# Editing a minibinder against an SCP2 domain-containing protein

The target is an SCP2 domain-containing protein from Actinomycetota.

Target sequence: MAKFLTHDWLQALNDTVNEHEGFRKAIASTDLTLQFEVPDAPEGAENRYFLAIKGGALVAGAGDATEPDATITNDYETAMAISKGATNTQMAFMTGKMKVAGNMAKIMMNQAVFNSFADAASGVTVEY

Starting binder: QNDAFIFDLVLKKLKEGLTEDELVEFVREYLRENGYDDVSEEQLRKTARELMEIAKQYMEMVNQ

Backbone model:
Amino acid sequence: MAKFLTHDWLQALNDTVNEHEGFRKAIASTDLTLQFEVPDAPEGAENRYFLAIKGGALVAGAGDATEPDATITNDYETAMAISKGATNTQMAFMTGKMKVAGNMAKIMMNQAVFNSFADAASGVTVEY
Amino acid sequence: QNDAFIFDLVLKKLKEGLTEDELVEFVREYLRENGYDDVSEEQLRKTARELMEIAKQYMEMVNQ
């Protein structure tokens, strides 16, 4: 069990999603690095983290990616709703709750990766 | 809940010559069908414009 948006949560993502066979297949040739910002994250949570997909694996890390393809900004409430499955990234974008800067076309080209990630990440038991 | 990616639907509509006003109505209906019927007109138009821009960039990127 990992508290949402903490270092433990990022570690749990790393451990869980890279063991998911469907996800590994989906990212076999993917090169995508996403910077996340959650400016109102509570104390003890990571207000900046990244997901980097390269070489058939995902790395989730606190802080800043070196050369992100895009930066995704959510408030904490939206980030939590996505993690809980109460909404998804597509709906958050469509309703204006998610801001994306950078290579948005690359994000849209990789929607299957996002769906596979959500499926794999659902295997993490998250404390809210 | 609709399983189709909105972006694929938007690409199809734009290839058919859909206007910004028509895309706004498409986005409104799509969101309403998924339980989001309180999105402001301003936000709907912003979303439609963003989707149009992304679709143009995508089509440019995939053309050889």
């Amino acid at each position: 069990m990992a508290k949402f948006l903490t270092h433990d949560w990022l570690q749990a993502l790393n451990d869980t999603v890279n063991e998911h066979e469907g996800f590994r297949k989906a990212i076999a040739s993917t090169d995508l690095t996403l910077q996340f910002e959650v400016p109102d994250a509570p104390e003890g949570a990571e207000n900046r983290y990244f997901l980097a997909i390269k070489g058939g694996a995902l790395v989730a890390g606190a802080g800043d990616a070196t050369e992100p393809d895009a930066t995704i900004t959510n408030d904490y409430e939206t980030a939590m709703a996505i993690s809980k499955g109460a909404t998804n990234t597509q709906m958050a974008f469509m309703t204006g709750k998610m801001k994306v800067a950078g290579n948005m076309a690359k994000i849209m080209m990789n929607q299957a990766v996002f769906n596979s990630f959500a499926d794999a990440a659902s295997g993490v038991t998250v404390e809210y | 809940q609709n399983d189709a990616f909105i972006f694929d639907l938007v690409l199809k509509k734009l290839k058919e010559g859909l206007t910004e006003d028509e895309l706004v109505e498409f986005v409104r209906e799509y969101l309403r069908e998924n339980g989001y019927d309180d999105v402001s007109e301003e936000q709907l138009r912003k979303t439609a414009r963003e989707l149009m821009e992304i679709a143009k960039q995508y089509m440019e990127m995939v053309n050889q």

Every structure and binding outcome here comes from a computed prediction, not from a measurement.

## N to H at position 2

Changing the binder's N to H at position 2 is predicted to be neutral. This loop residue makes no stable contact with the target as either asparagine or histidine, which probably explains the lack of effect. The starting design remains the running best.

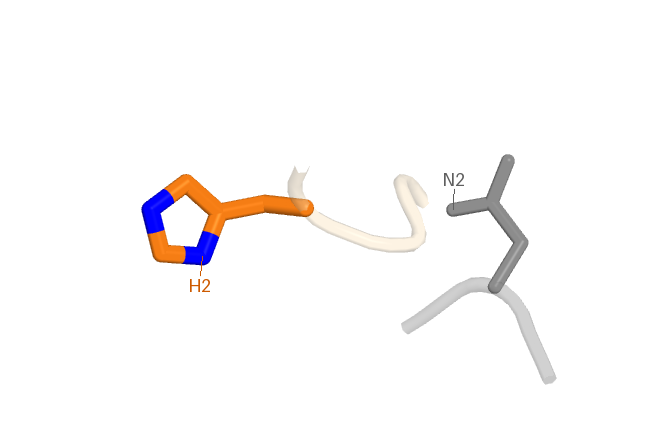
N to H at position 2, with the old binder laid onto the new pose, the old side chain gray and the new one orange; target residues, blue in close-ups, are too distant to draw here. The close-ups each come from a single predicted structure, whose polar contacts are dashed; some don't hold up in repeat predictions, and the text doesn't count them.

## F to W at position 7 and Q to S at position 43

This mutant combines F to W at position 7 with Q to S at position 43, and is predicted to impair binding severely. In the running best, F7 in helix 1 rests against target M108, and Q43 in helix 3 meets target T95 and G96. The mutant cannot be placed reliably on the target, so its contacts are unknown. Tryptophan may be too bulky, serine too short, or both. Neither edit is kept.

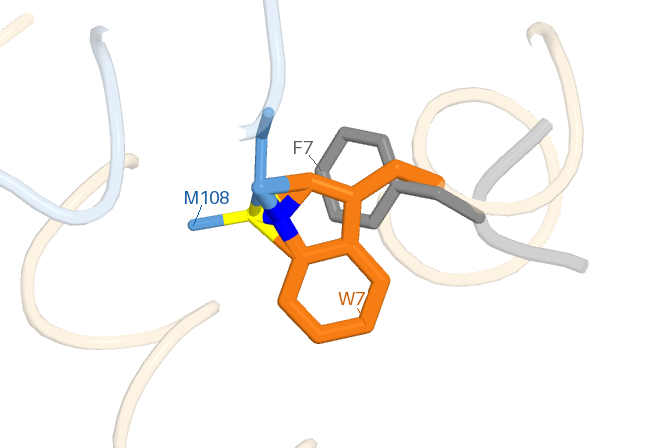
F to W at position 7, with target M108.

## Q to Y at position 43

On its own, Q to Y at position 43 is predicted to be strongly deleterious. Glutamine lies against target T95 and G96, whereas tyrosine leaves the complex without a dependable arrangement. A rigid aromatic ring may not fit where the slimmer, flexible amide does. Q43 stays.

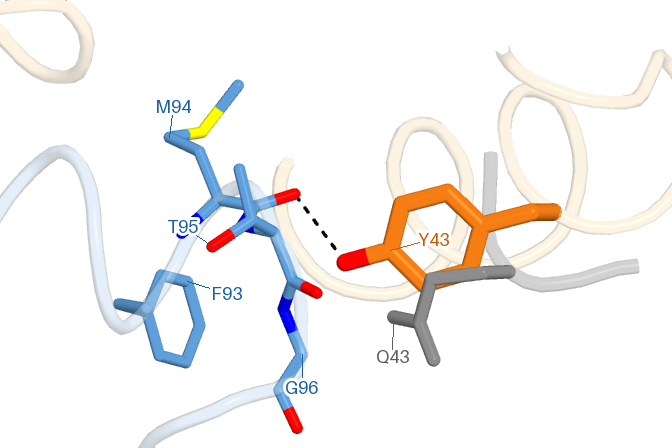
Q to Y at position 43, with target F93, M94, T95 and G96.

## I to V at position 6 and L to A at position 18

Together, I to V at position 6 and L to A at position 18 are predicted to improve binding. In helix 1, valine keeps isoleucine's packing against target Q90 and M94 with one carbon fewer, although a backbone hydrogen bond to Q90 is absent from this model. Loop position 18 has no lasting target contact before or after. The contacts do not explain the gain, and neither edit can be credited alone. Both pass into the new running best.

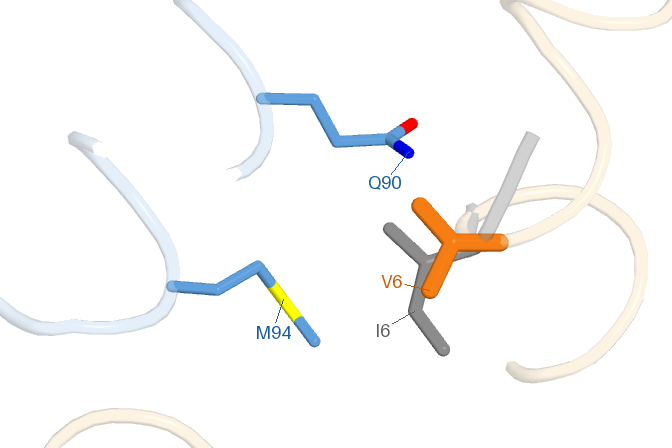
I to V at position 6, with target Q90 and M94.

## N to H at position 2, alongside V6 and A18

Made on the updated running best, N to H at position 2 is predicted to leave binding about the same. Again, neither side chain settles against the target, and the edit is dropped.

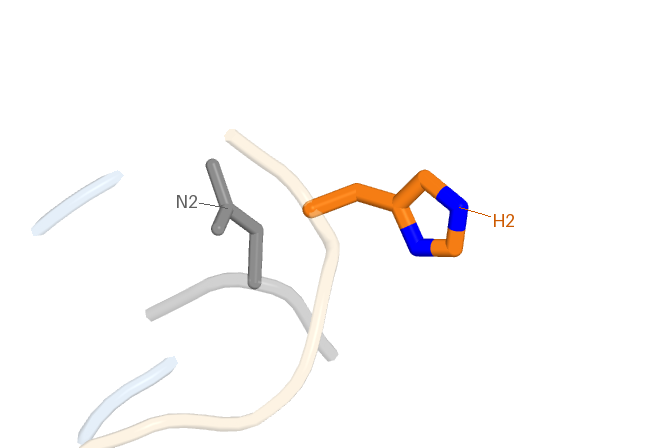
N to H at position 2, with no target residue near enough to draw.

## A to P at position 4 and E to R at position 50

The pairing of A to P at position 4 with E to R at position 50 is predicted to be neutral. The binder's loop residue A4 grazes target Q111, while proline has no steady partner. In helix 3, E50 only brushes target F93, but the longer arginine lies against that ring and donates a hydrogen bond to the backbone of target V100. Added contacts evidently do not guarantee a better prediction. The running best is unchanged.

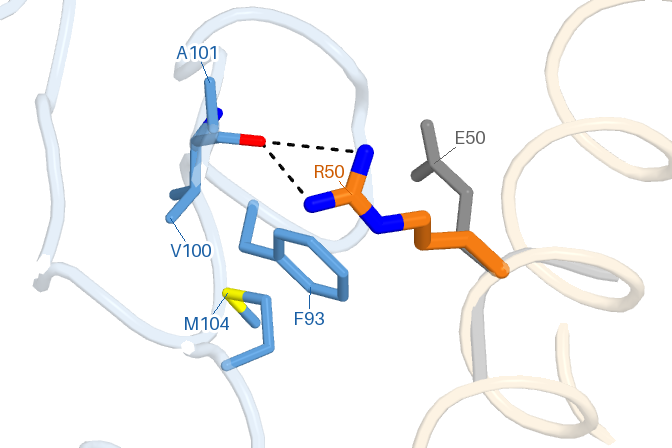
E to R at position 50, with target F93, V100, A101 and M104.

## L to Y at position 51

The single edit L to Y at position 51 is predicted to strengthen binding. This helix 3 residue sits against target F93 and M94 both before and after. Since the partners are the same, the benefit plausibly comes from a better fit: tyrosine offers a broad aromatic face, which suits both a phenylalanine ring and a methionine's polarizable sulfur. Y51 joins V6 and A18 in the running best.

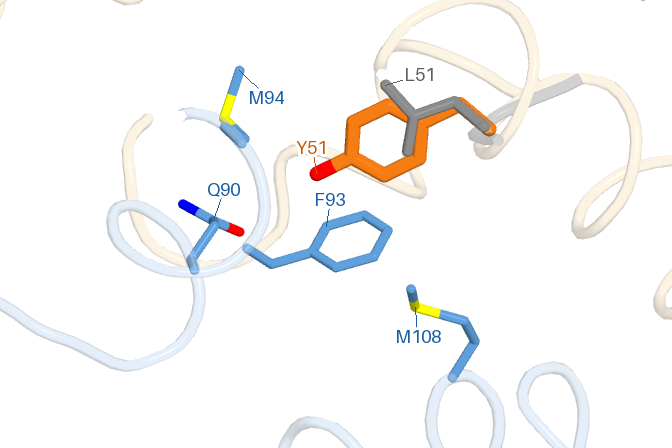
L to Y at position 51, with target Q90, F93, M94 and M108.

## D to Q at position 3 and E to R at position 50

With D to Q at position 3 and E to R at position 50, the mutant is about as likely to bind as the running best, by the model. Loop position 3 trades a backbone hydrogen bond to target Q90 for a hydrogen bond to target N115. Arginine keeps the contact that E50 makes with target F93 and again reaches the backbone of target V100. The new bonds may only repay the cost of taking polar groups out of water. Neither edit is carried forward.

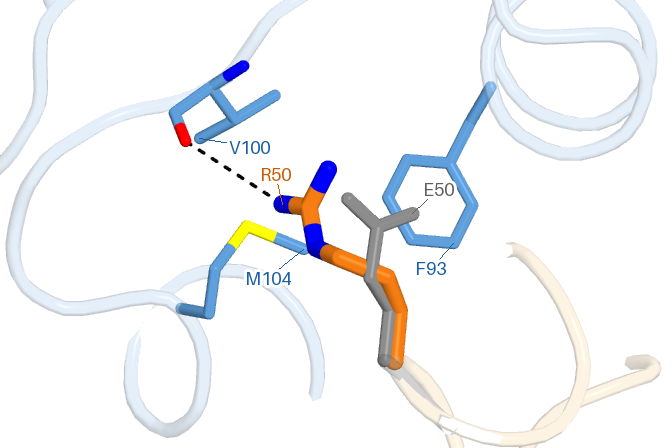
E to R at position 50, with target F93, V100 and M104.

## F to I at position 7 and V to D at position 39

Combining F to I at position 7 with V to D at position 39 is predicted to be very harmful. Isoleucine still meets target M108. Loop residue V39 lightly touches target T95, and aspartate skims both M94 and T95. Elsewhere, binder V27 loses its contact with target M94, and binder L31 loses target T95.

A charge beside this largely nonpolar patch may unsettle helix 2, though losing the aromatic ring at position 7 could also matter. Both edits are discarded.

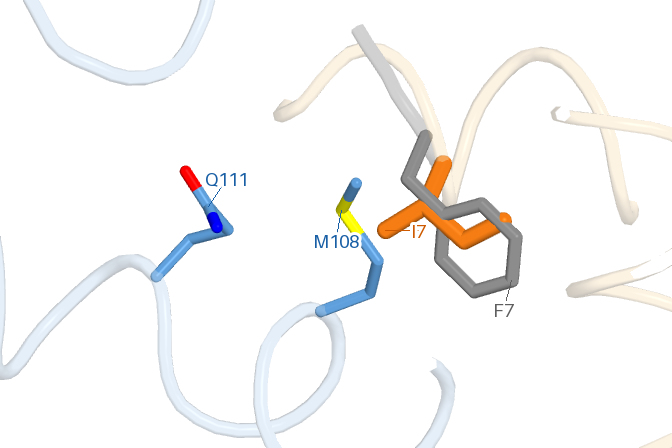
F to I at position 7, with target M108 and Q111.

## L to M at position 31 and T to L at position 47

The mutant carrying L to M at position 31 and T to L at position 47 is far less likely to bind, by the model. L31 in helix 2 contacts target M94 and T95, while T47 in helix 3 presses on M94 and hydrogen-bonds to its backbone. No trustworthy pose emerges after the edits. Leucine is larger than threonine and lacks its hydroxyl, a plausible cause, but the more flexible methionine at position 31 may contribute. L31 and T47 are retained.

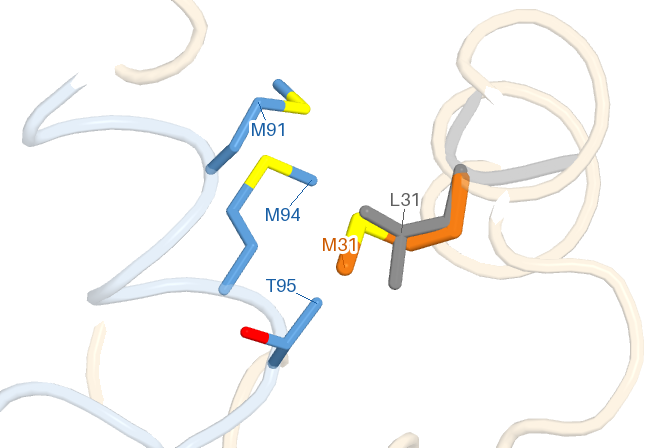
L to M at position 31, with the mutant laid onto the earlier design's pose beside target M91, M94 and T95.

## N to H at position 2 and Y to F at position 30

Making N to H at position 2 together with Y to F at position 30 is predicted to be harmless, though without benefit. Position 2 still finds no regular partner, and the ring at position 30 in helix 2 covers target M91 and M94 with or without its hydroxyl. The running best stands.

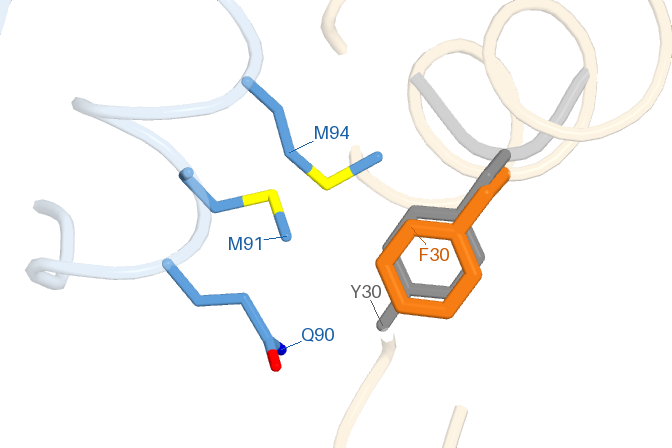
Y to F at position 30, with target Q90, M91 and M94.

## Y to F at position 30

Taken alone, Y to F at position 30 is predicted to be neutral. Phenylalanine preserves the packing against target M91 and M94, which suggests that the ring does the useful work and the hydroxyl is dispensable in this design. The running best keeps Y30.

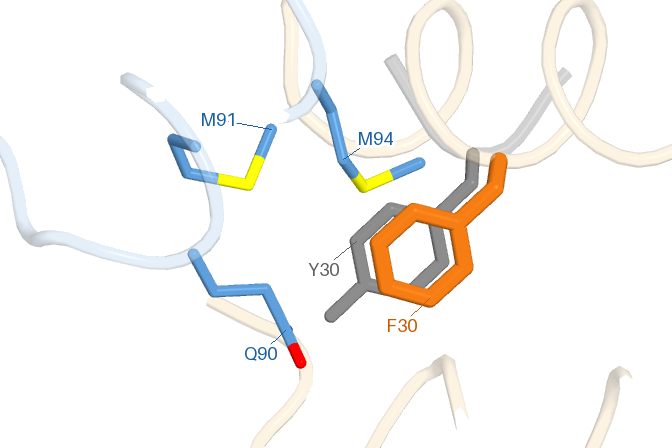
Target Q90, M91 and M94 around the edit Y to F at position 30.

## V to I at position 27 and E to D at position 41

Little change in binding is predicted for V to I at position 27 plus E to D at position 41. Either branched side chain at position 27 in helix 2 reaches target M94, so there seems to be room for an extra carbon. Position 41 in helix 3 stays acidic and forms no persistent target contact. Neither edit is adopted.

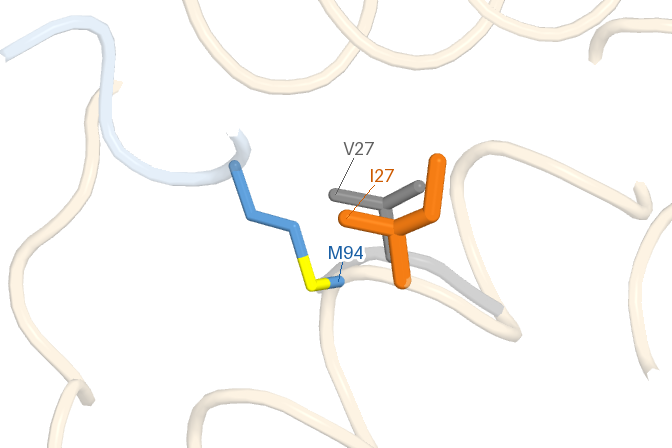
V to I at position 27, with target M94.

## N to Y at position 34 and Y to L at position 51

Introducing N to Y at position 34 along with Y to L at position 51 is predicted to weaken binding. Position 34 in helix 2 touches target M91 with either side chain. At position 51, leucine holds on to target F93 but loses M94. The earlier single edit favored tyrosine here, so the reversal is the likely cause, although an effect of Y34 cannot be excluded. The mutant is set aside.

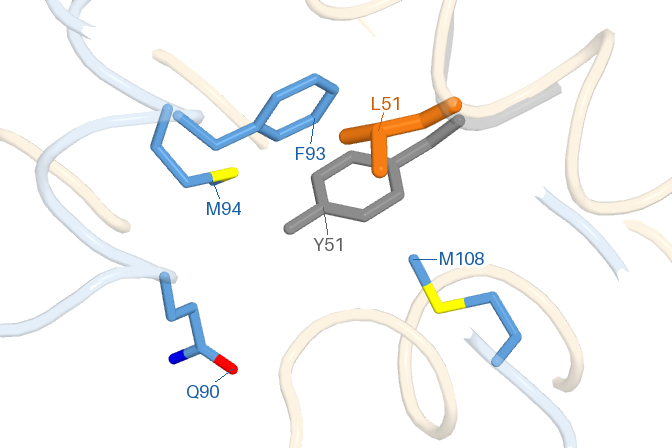
Y to L at position 51, with target Q90, F93, M94 and M108.

## F to N at position 7 and M to R at position 61

The edits F to N at position 7 and M to R at position 61 are jointly predicted to be deleterious. Asparagine stays in contact with target M108 and adds hydrogen bonds to target Q90 and Q111. In helix 3, M61 nestles against target A105 and M109, whereas arginine only grazes N103 and A105. Both edits put polar groups where nonpolar ones meet methionines, and the new bonds apparently fail to compensate. Their separate effects are unknown, and neither is kept.

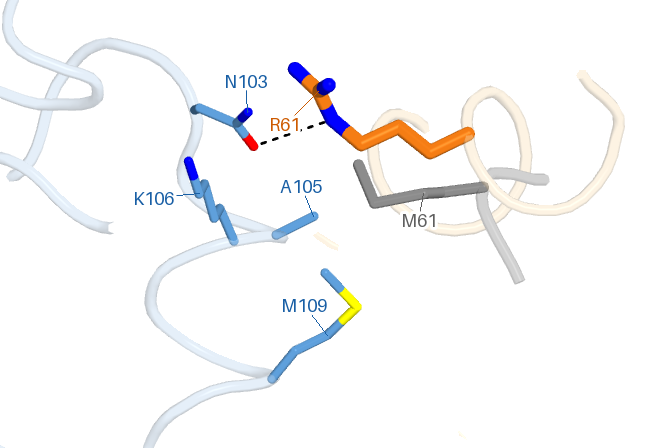
M to R at position 61, with target N103, A105, K106 and M109.

## V to W at position 27 and Q to I at position 57

A mutant with V to W at position 27 and Q to I at position 57 is much less likely to bind, by the model. Beforehand, V27 abuts target M94, and Q57 in helix 3 just reaches target A105. Afterward, the binder's placement is too uncertain to read contacts from. Position 27 tolerates isoleucine, but the far larger tryptophan may crowd the site; a role for I57 remains possible. The running best is retained.

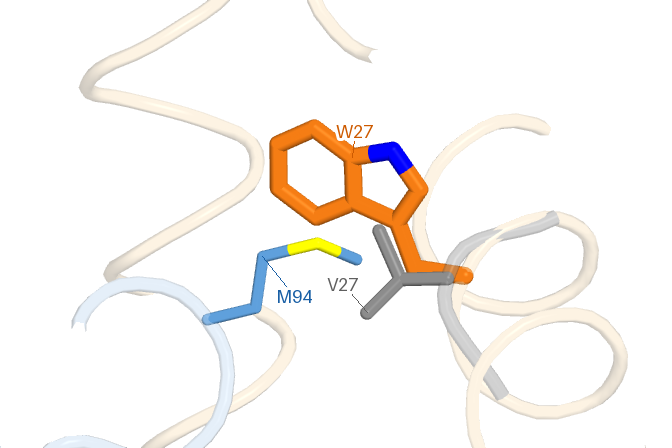
V to W at position 27, with target M94.

## V to L at position 6 and T to A at position 47

Changing V to L at position 6 and T to A at position 47 is predicted to weaken binding greatly. In the running best, V6 lies against target Q90 and M94, and its backbone hydrogen bond to Q90 is present again. The mutant has no reliable pose, but alanine cannot make T47's side-chain hydrogen bond to the backbone of target M94. Both mutants lacking T47 fare very poorly, which points to that bond, although each carries a second edit. V6 and T47 stay.

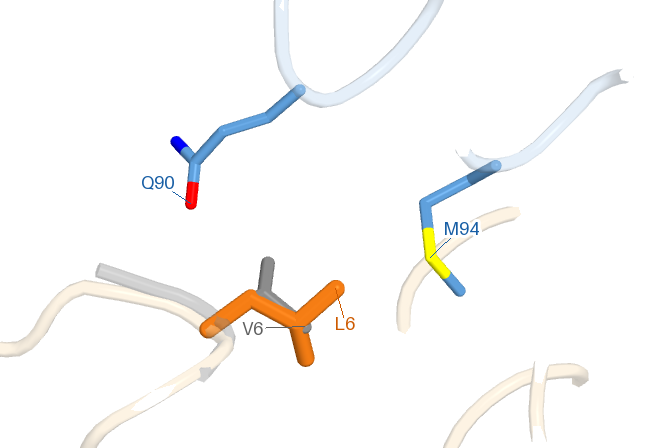
V to L at position 6, with target Q90 and M94.

## D to N at position 8 and K to Q at position 46

The combination of D to N at position 8 and K to Q at position 46 is predicted to be neutral. Position 8 in helix 1 gives up a faint contact with target Q111, and position 46 in helix 3 gains one with target K99. These charges probably lie too far toward the rim to matter much. Neither edit is taken up.

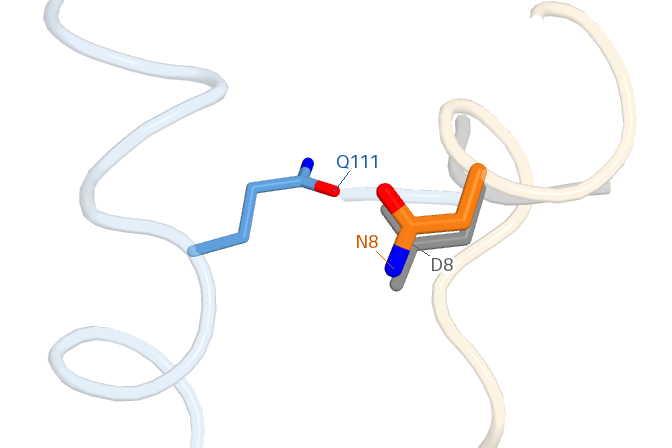
D to N at position 8, with target Q111.

## The resulting design

The overall best carries I to V at position 6, L to A at position 18 and L to Y at position 51. By the model, it is far more likely to bind than the starting design, and its interface is predicted with confidence.

Final binder: QNDAFVFDLVLKKLKEGATEDELVEFVREYLRENGYDDVSEEQLRKTAREYMEIAKQYMEMVNQ

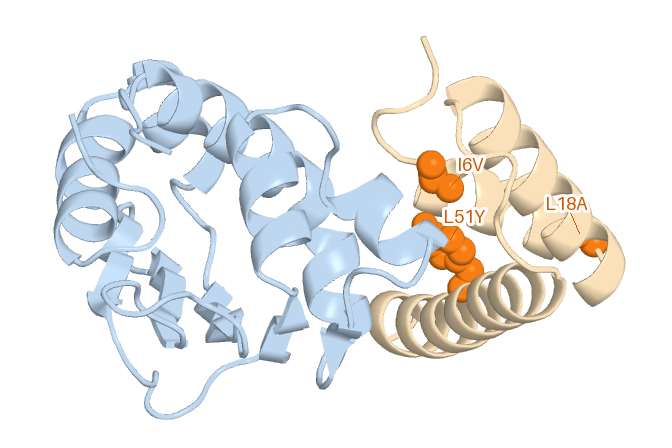
The whole final complex, with the target pale blue, the binder pale orange and the side chains that differ from the start as orange spheres.

## What this target wants from a binder

The predictions favor nonpolar cover for a methionine-rich surface. Binder V6, V27, Y30, L31, T47 and Y51 surround target M94, while binder F7, I54, Y58 and M61 cover the patch around target M108 and M109. The clearest preference is for tyrosine over leucine at position 51, against target F93 and M94. Position 30 accepts tyrosine or phenylalanine, and compact branched side chains suit positions 6 and 27.

Among polar contacts, the models support keeping threonine at position 47 for its bond to the target backbone. Binder Y36 also hydrogen-bonds to target T87, though no mutant tests it. Mutants that add hydrogen bonds elsewhere bring no predicted gain.

The predictions argue directly against tyrosine at position 43. With less certainty, because the edits come in pairs, they also disfavor replacing F7 or T47, adding great bulk at position 27, and placing charges at positions 39 or 61.